A lone histidine sits among the lysines and arginines of an early helical stretch in the target, the flagellar protein FliJ from Deferribacterales.

Target sequence: MNAKFKLEKVLEHRERIYELEKNKLGEFQNKLKTLTVQLENMLETEKQKNAEKEEAKLKGQLQFVRMYDEYILKLEGHRKTMERMVYDARIVVERQKKKTVQAMNNHKILIKLKEKHVKDYAAYLDKEEMKMIDELIVSRSGRNE

Starting binder, an 89-residue minibinder with three helices: QTREERMDELIAEAERLADQQEEIIARLDAYAAEVEPALAPFPEDDPYVAPFLALLARLDSEPAARDEAERARLQDQQNRLIRRLKRLL

Predicted starting complex, target first:
Amino acid sequence: MNAKFKLEKVLEHRERIYELEKNKLGEFQNKLKTLTVQLENMLETEKQKNAEKEEAKLKGQLQFVRMYDEYILKLEGHRKTMERMVYDARIVVERQKKKTVQAMNNHKILIKLKEKHVKDYAAYLDKEEMKMIDELIVSRSGRNE
Amino acid sequence: QTREERMDELIAEAERLADQQEEIIARLDAYAAEVEPALAPFPEDDPYVAPFLALLARLDSEPAARDEAERARLQDQQNRLIRRLKRLL
């Protein structure tokens, strides 16, 4: 029985693929997190500017109210664009998760085959040791007779 | 033909399929490597987003989709060979 695992090259290939997919997932998750924080900040700015507009209305400052209306319309447009970007990034992360899980499972199949090979080789060596001991016993018995 | 000879043939084919997949992965990575940052219309959101979306558009292009489909097919072939090897082992 051979000590070498015959599918080692395939195992190394699947390990490289799993590491690549795992690294892509981490990168995409970090980008989604950054986009989500940016969207939260834009929502807070929009709320703040609406509150400032309402204060200007109470003070009768009609020129400032118009300025706030124009700025809030711009903020709303930017927010909706960011909402779409977050949605698209979330879809990309989910797609990459599936690819990473598939690569992980494909790698695990070969890990388990290698573990079985190592166990089987150890058992083979134990059997060969027992055969040598038995042959030694028989040889000694034949000489003493 | 012997069981050992059948096993060796299947192992060699699984290795060839791995090599073919590596070539396809290199092409897919080359599609991704051409992404450059674009100037954003809004400084707080664009240095991370436009390159990310451009990368996805290149990876979802027709050539990239064909190469990924071929890679997936080779992976399925290799998985079938490995299942046959498990039965011989």

All structures and binding outcomes here are predictions, with no measurement behind them. Each candidate mutates the parent, the best binder so far, and is compared with it.

## Candidate 1

What does K86L, in the binder's third helix, do?

Prediction: Binding is essentially unchanged, and the parent stays. Leucine rests against target Leu113 as lysine does, suggesting that this contact needs no charge. The pose shifts, and binder Phe52 loses touch with target Lys31.

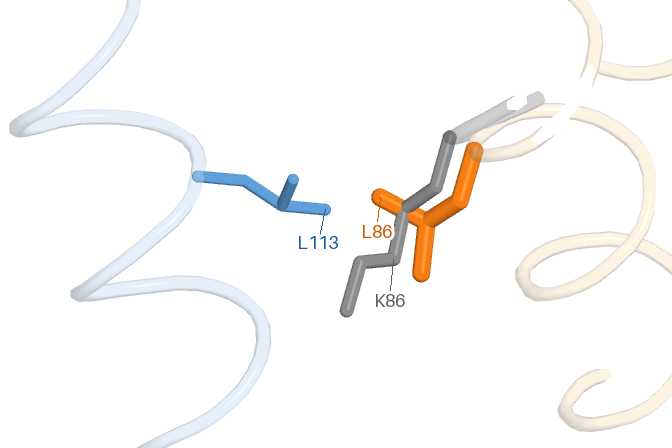
K86L beside target Leu113, with the old side chain gray, the new one orange and target residues blue. The close-ups each come from a single predicted structure, whose polar contacts are dashed; the text counts only contacts that most of the models share.

## Candidate 2

How does A18G, in the first helix, fare?

Prediction: It performs much like the parent and is not kept. Alanine's methyl group lies against the target's histidine, His13. Glycine has a backbone hydrogen bond to it instead, perhaps an even trade.

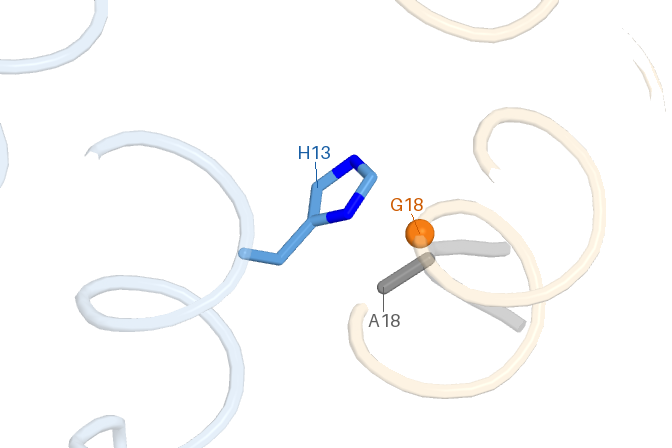
A18G beside target His13.

## Candidate 3

What follows from D60F in the second helix?

Prediction: The candidate outperforms the parent in silico and replaces it. Aspartate's salt bridge to target Arg95 gives way to phenylalanine packing against Val92 and Arg95. Covering valine and the hydrocarbon part of arginine is probably worth more than an exposed ion pair. Binder Glu68 also gains a salt bridge to target Lys99.

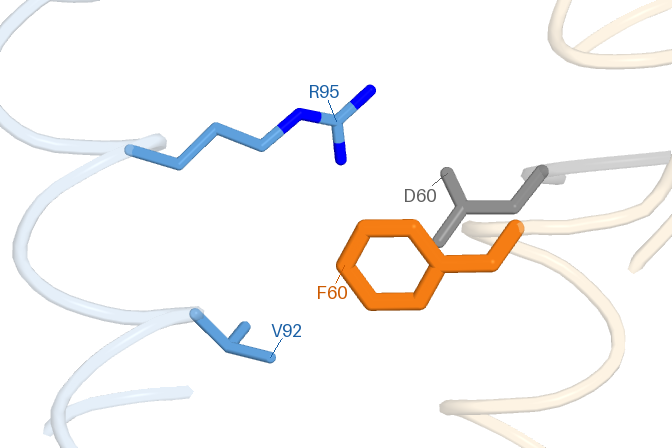
D60F with target Val92 and Arg95.

## Candidate 4

How do D19Q (first helix), E44K (the following loop) and I82V (third helix) act together?

Prediction: Binding is reduced, so the parent stays. Neutral Gln19 gives up the salt bridge to target Lys9, and position 44 loses a faint contact with target His78. Valine settles on target Leu110, where isoleucine brushes a wider patch. The lost charge pair may matter, but no mutation is isolated.

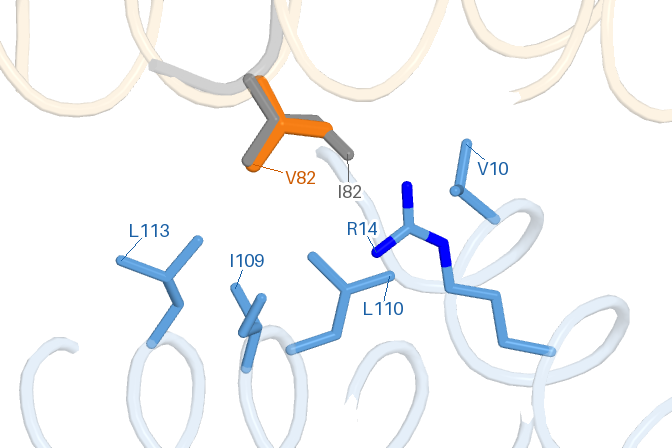
I82V with target Val10, Arg14, Ile109, Leu110 and Leu113.

## Candidate 5

What is the effect of L59H (second helix) with Q78N (third)?

Prediction: There is no appreciable effect on binding, and neither is kept. Asparagine preserves glutamine's hydrogen bond to target Arg14, so a shorter amide seems sufficient. Histidine loses leucine's marginal contacts with target Phe28, Val92 and Arg95. The pose shifts, exchanging some contacts for others.

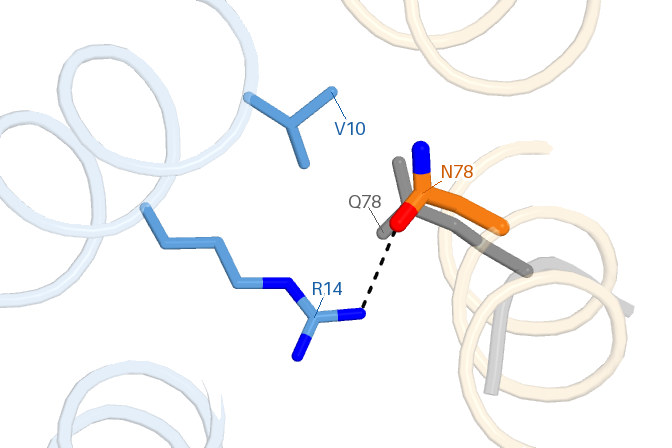
Q78N with target Val10 and Arg14.

## Candidate 6

What happens with Q21R (first helix) and Q78M (third)?

Prediction: The effect is strongly negative, and the candidate is dropped. No reliable complex emerges, so its contacts are unknown. In the parent, Gln21 grazes target His13 and Gln78 hydrogen-bonds to target Arg14. Arginine adds positive charge near a basic surface, while methionine lacks the amide; either could be responsible.

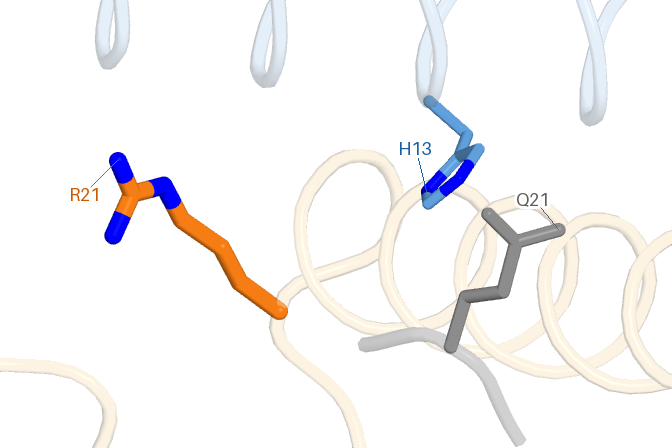
Q21R beside target His13.

## Candidate 7

How does the binder respond to E15R (first helix), P43I (loop) and E68D (third helix)?

Prediction: It underperforms badly in silico, with no dependable pose, and is set aside. The parent's Glu15 lies against target Lys9, which could repel an arginine. Aspartate may be too short to reproduce Glu68's salt bridge to target Lys99, and replacing Pro43, which skims target His78, may loosen the loop.

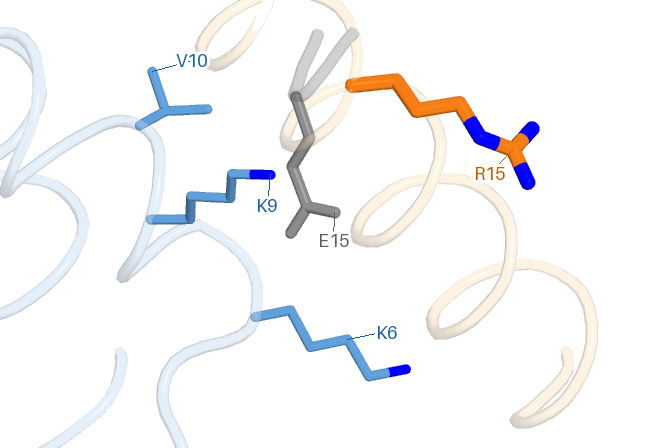
E15R with target Lys6, Lys9 and Val10.

## Candidate 8

What comes of E22D (first helix) plus D45N (loop)?

Prediction: Binding is improved, making this the new parent. The shorter Asp22 keeps the hydrogen bond to target His13 and the salt bridge to Arg16, though it no longer packs against the histidine. As the pose shifts, binder Ala18 gains a backbone hydrogen bond to His13 and Gln21 packs against it, while binder Asp29 loses its salt bridge to target Lys24. Position 45 makes no lasting contact either way. A snugger fit around His13 is plausible, but neither mutation is tested alone.

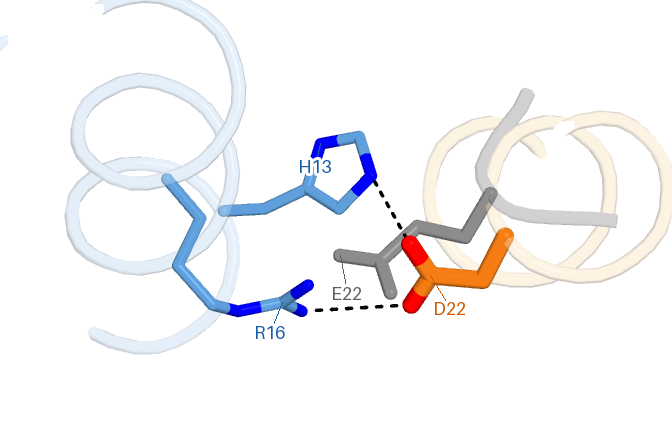
E22D with target His13 and Arg16.

## Candidate 9

Where do L55Y (second helix), R71D and N79D (both third helix) lead?

Prediction: Binding is sharply reduced, the pose is uncertain, and the parent remains. Arg71 pairs with target Glu21 in the parent, so aspartate could turn attraction into repulsion. Asn79 hydrogen-bonds to target Arg14, which aspartate could in principle also do, and Leu55 has no stable contact. The charge reversal is a reasonable but unproven suspect.

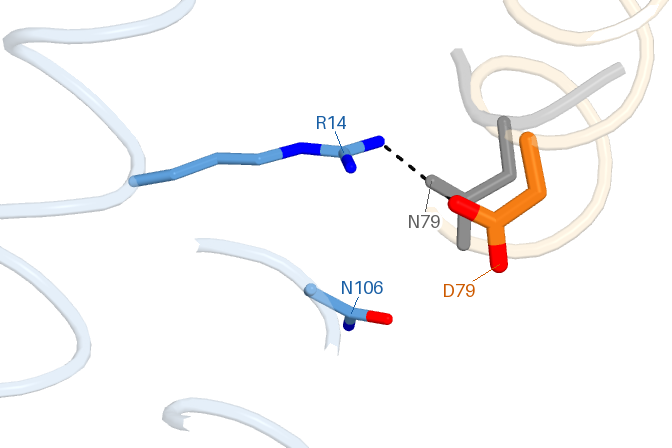
N79D with target Arg14 and Asn106.

## Candidate 10

What does L59F do on its own in the second helix?

Prediction: The effect is neutral, and leucine stays. Neither side chain engages the target consistently in this pose, so the larger ring apparently has nothing to cover.

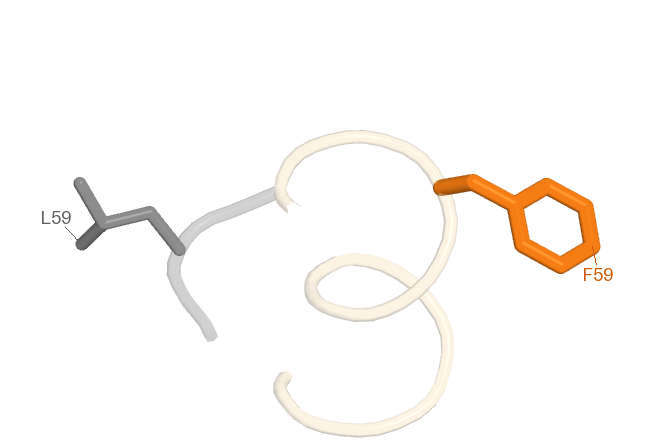
Close-up of L59F on the binder.

## Candidate 11

How do E15V (first helix), N79P and I82T (both third helix) perform?

Prediction: They underperform heavily in silico and are discarded, yielding no trustworthy pose. Proline can disrupt a helix and cannot reproduce Asn79's side-chain hydrogen bond to target Arg14. Valine removes the acid beside target Lys9, and threonine brings polarity to the mostly nonpolar target patch that Ile82 skims. Any of these could contribute.

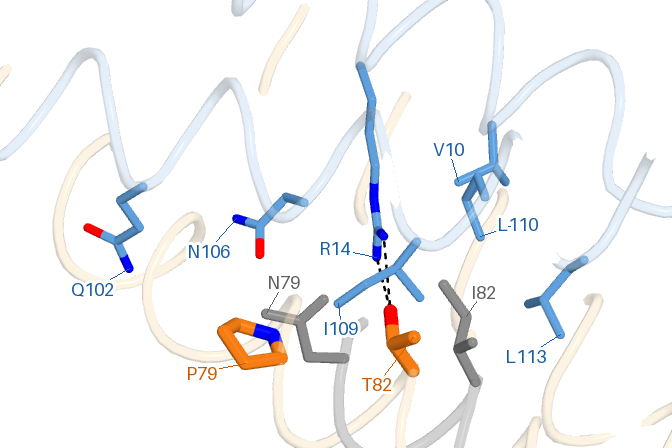
I82T and N79P with target Val10, Arg14, Gln102, Asn106, Ile109, Leu110 and Leu113.

## Candidate 12

What if A18G (first helix) is combined with L55P and L59N (second)?

Prediction: The effect is markedly negative, and the parent stands. Gly18 keeps the backbone hydrogen bond to target His13 but loses the packing, and binder Arg71 parts from target Glu21. Positions 55 and 59 have no persistent contacts before or after. Since A18G alone is tolerated in an earlier parent, proline distorting the second helix is a plausible cause.

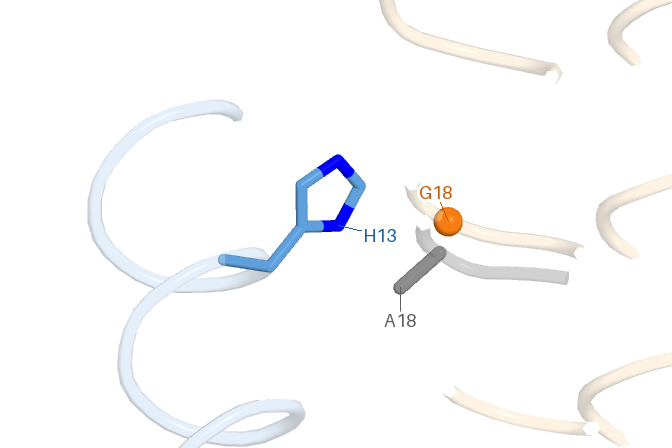
A18G next to target His13.

## Candidate 13

What results from I25V (first helix), Y48P (loop) and R58F (second helix)?

Prediction: This combination outperforms the parent in silico and takes its place. Direct contacts do not explain why: valine only grazes target Ile17 and Leu20, where isoleucine packs on Leu20, and positions 48 and 58 let go of target Met82 and Phe28, respectively. The gain may come from the shifted pose, in which binder Asp29 and Glu36 form salt bridges to target Lys24 and Lys31, and binder Val49 meets target Met85.

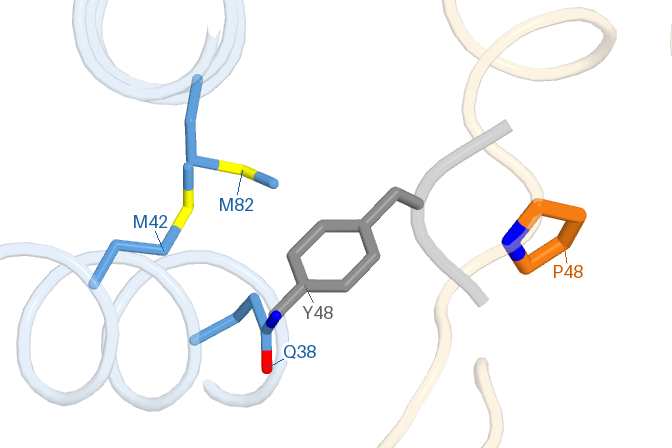
Y48P with target Gln38, Met42 and Met82.

## Candidate 14

What do Q78M and L85H, both in the third helix, do?

Prediction: Binding is greatly reduced, and neither is carried forward. Position 78 loses its hydrogen bond to target Arg14, and position 85 its packing against target Leu7. The pose moves, costing binder Ala18 and Gln21 interactions with target His13. Both candidates containing Q78M fare poorly, hinting that the amide matters.

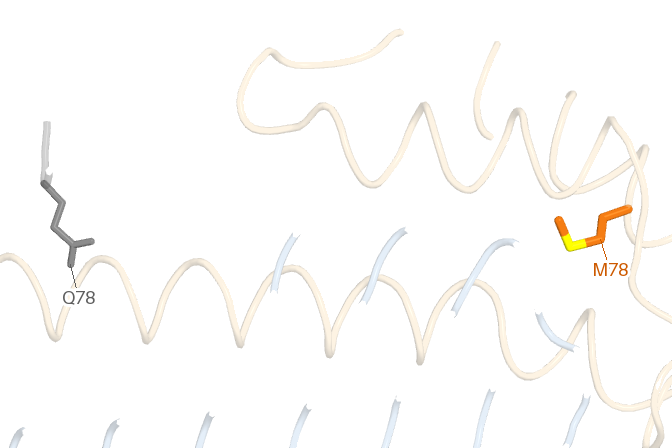
Close-up of Q78M on the binder.

## Candidate 15

How do A18V and Q21H, in the first helix, compare with the parent?

Prediction: Binding is about the same, so the parent is retained. Val18 packs against target Val10 and His13 but lacks alanine's backbone hydrogen bond. His21 touches target Ile17 as well as His13. The added packing may simply offset the lost bond.

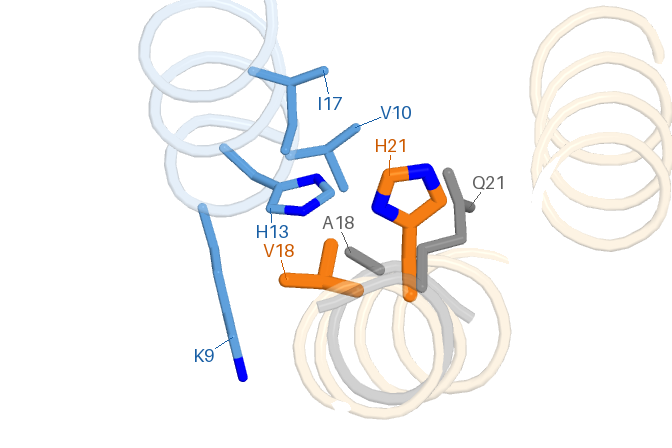
A18V and Q21H with target Lys9, Val10, His13 and Ile17.

## Candidate 16

What happens with D29Q (first helix) and E36R (the following loop)?

Prediction: The pair has a large negative effect and is not kept; the complex cannot be placed with confidence. The parent's Asp29 and Glu36 pair with target Lys24 and Lys31. Neutralizing one acid and reversing the other probably spoils that charge match.

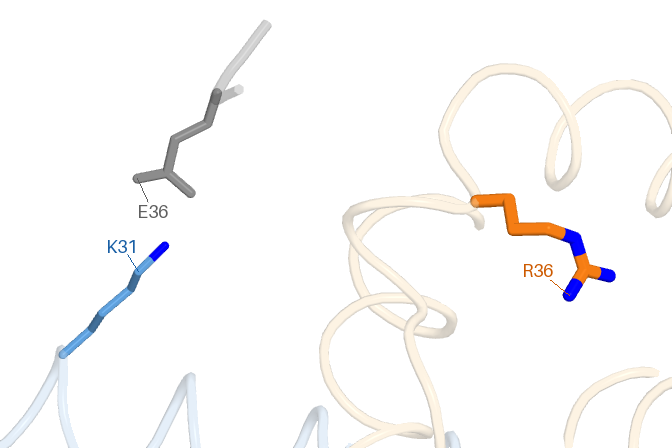
E36R beside target Lys31.

## Candidate 17

What is the outcome of L55I (second helix) with L85H and K86Q (third)?

Prediction: Binding is effectively unchanged, and the parent stays. Position 55 trades packing on target Phe28 for a light touch on Lys31. His85 only skims target Leu7, but binder Ile82 now packs there, and Gln86 maintains the contact with target Leu113. Tolerance of L85H here points further toward Q78M in candidate 14, without isolating it.

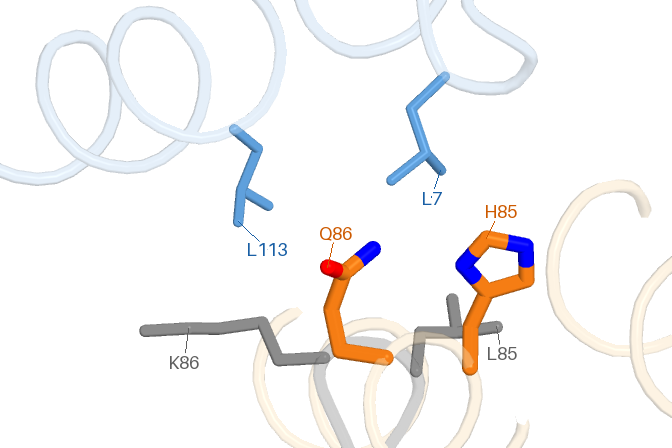
K86Q and L85H with target Leu7 and Leu113.

## The resulting binder

Candidate 13 is the best overall, carrying E22D, I25V, D45N, Y48P, R58F and D60F. It far outperforms the starting binder in silico, with a confidently modelled interface.

Final sequence: QTREERMDELIAEAERLADQQDEIVARLDAYAAEVEPALAPFPENDPPVAPFLALLAFLFSEPAARDEAERARLQDQQNRLIRRLKRLL

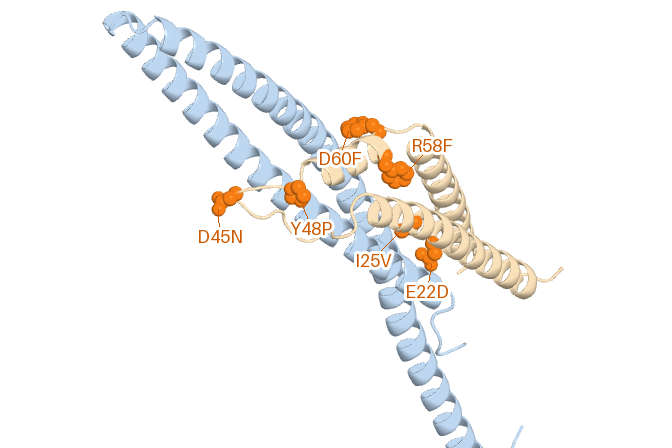
The final complex, with the target pale blue, the binder pale orange and side chains changed from the start as orange spheres.

## What the target wants

The predictions favor acids facing the target's basic residues: binder Glu4, Asp22, Asp29, Glu36 and Glu68 pair with target Lys6, Arg16, Lys24, Lys31 and Lys99, respectively. Binder Arg71 supplies the opposite charge for target Glu21. Binder positions 18, 21 and 22 surround target His13, while amides at 78 and 79 hydrogen-bond to target Arg14.

Along the second helix, they favor nonpolar side chains. Binder Val49, Phe52, Leu53, Leu56 and Phe60 cover the target surface around Phe28, Met85 and Val92, and Phe60 is the only improvement traced to a single mutation. Binder positions 59 and 86 appear permissive.

The changes to avoid, judging from combined mutations, are removing or reversing the charges at binder positions 15, 29, 36 and 71, placing methionine at 78, and putting proline inside a helix.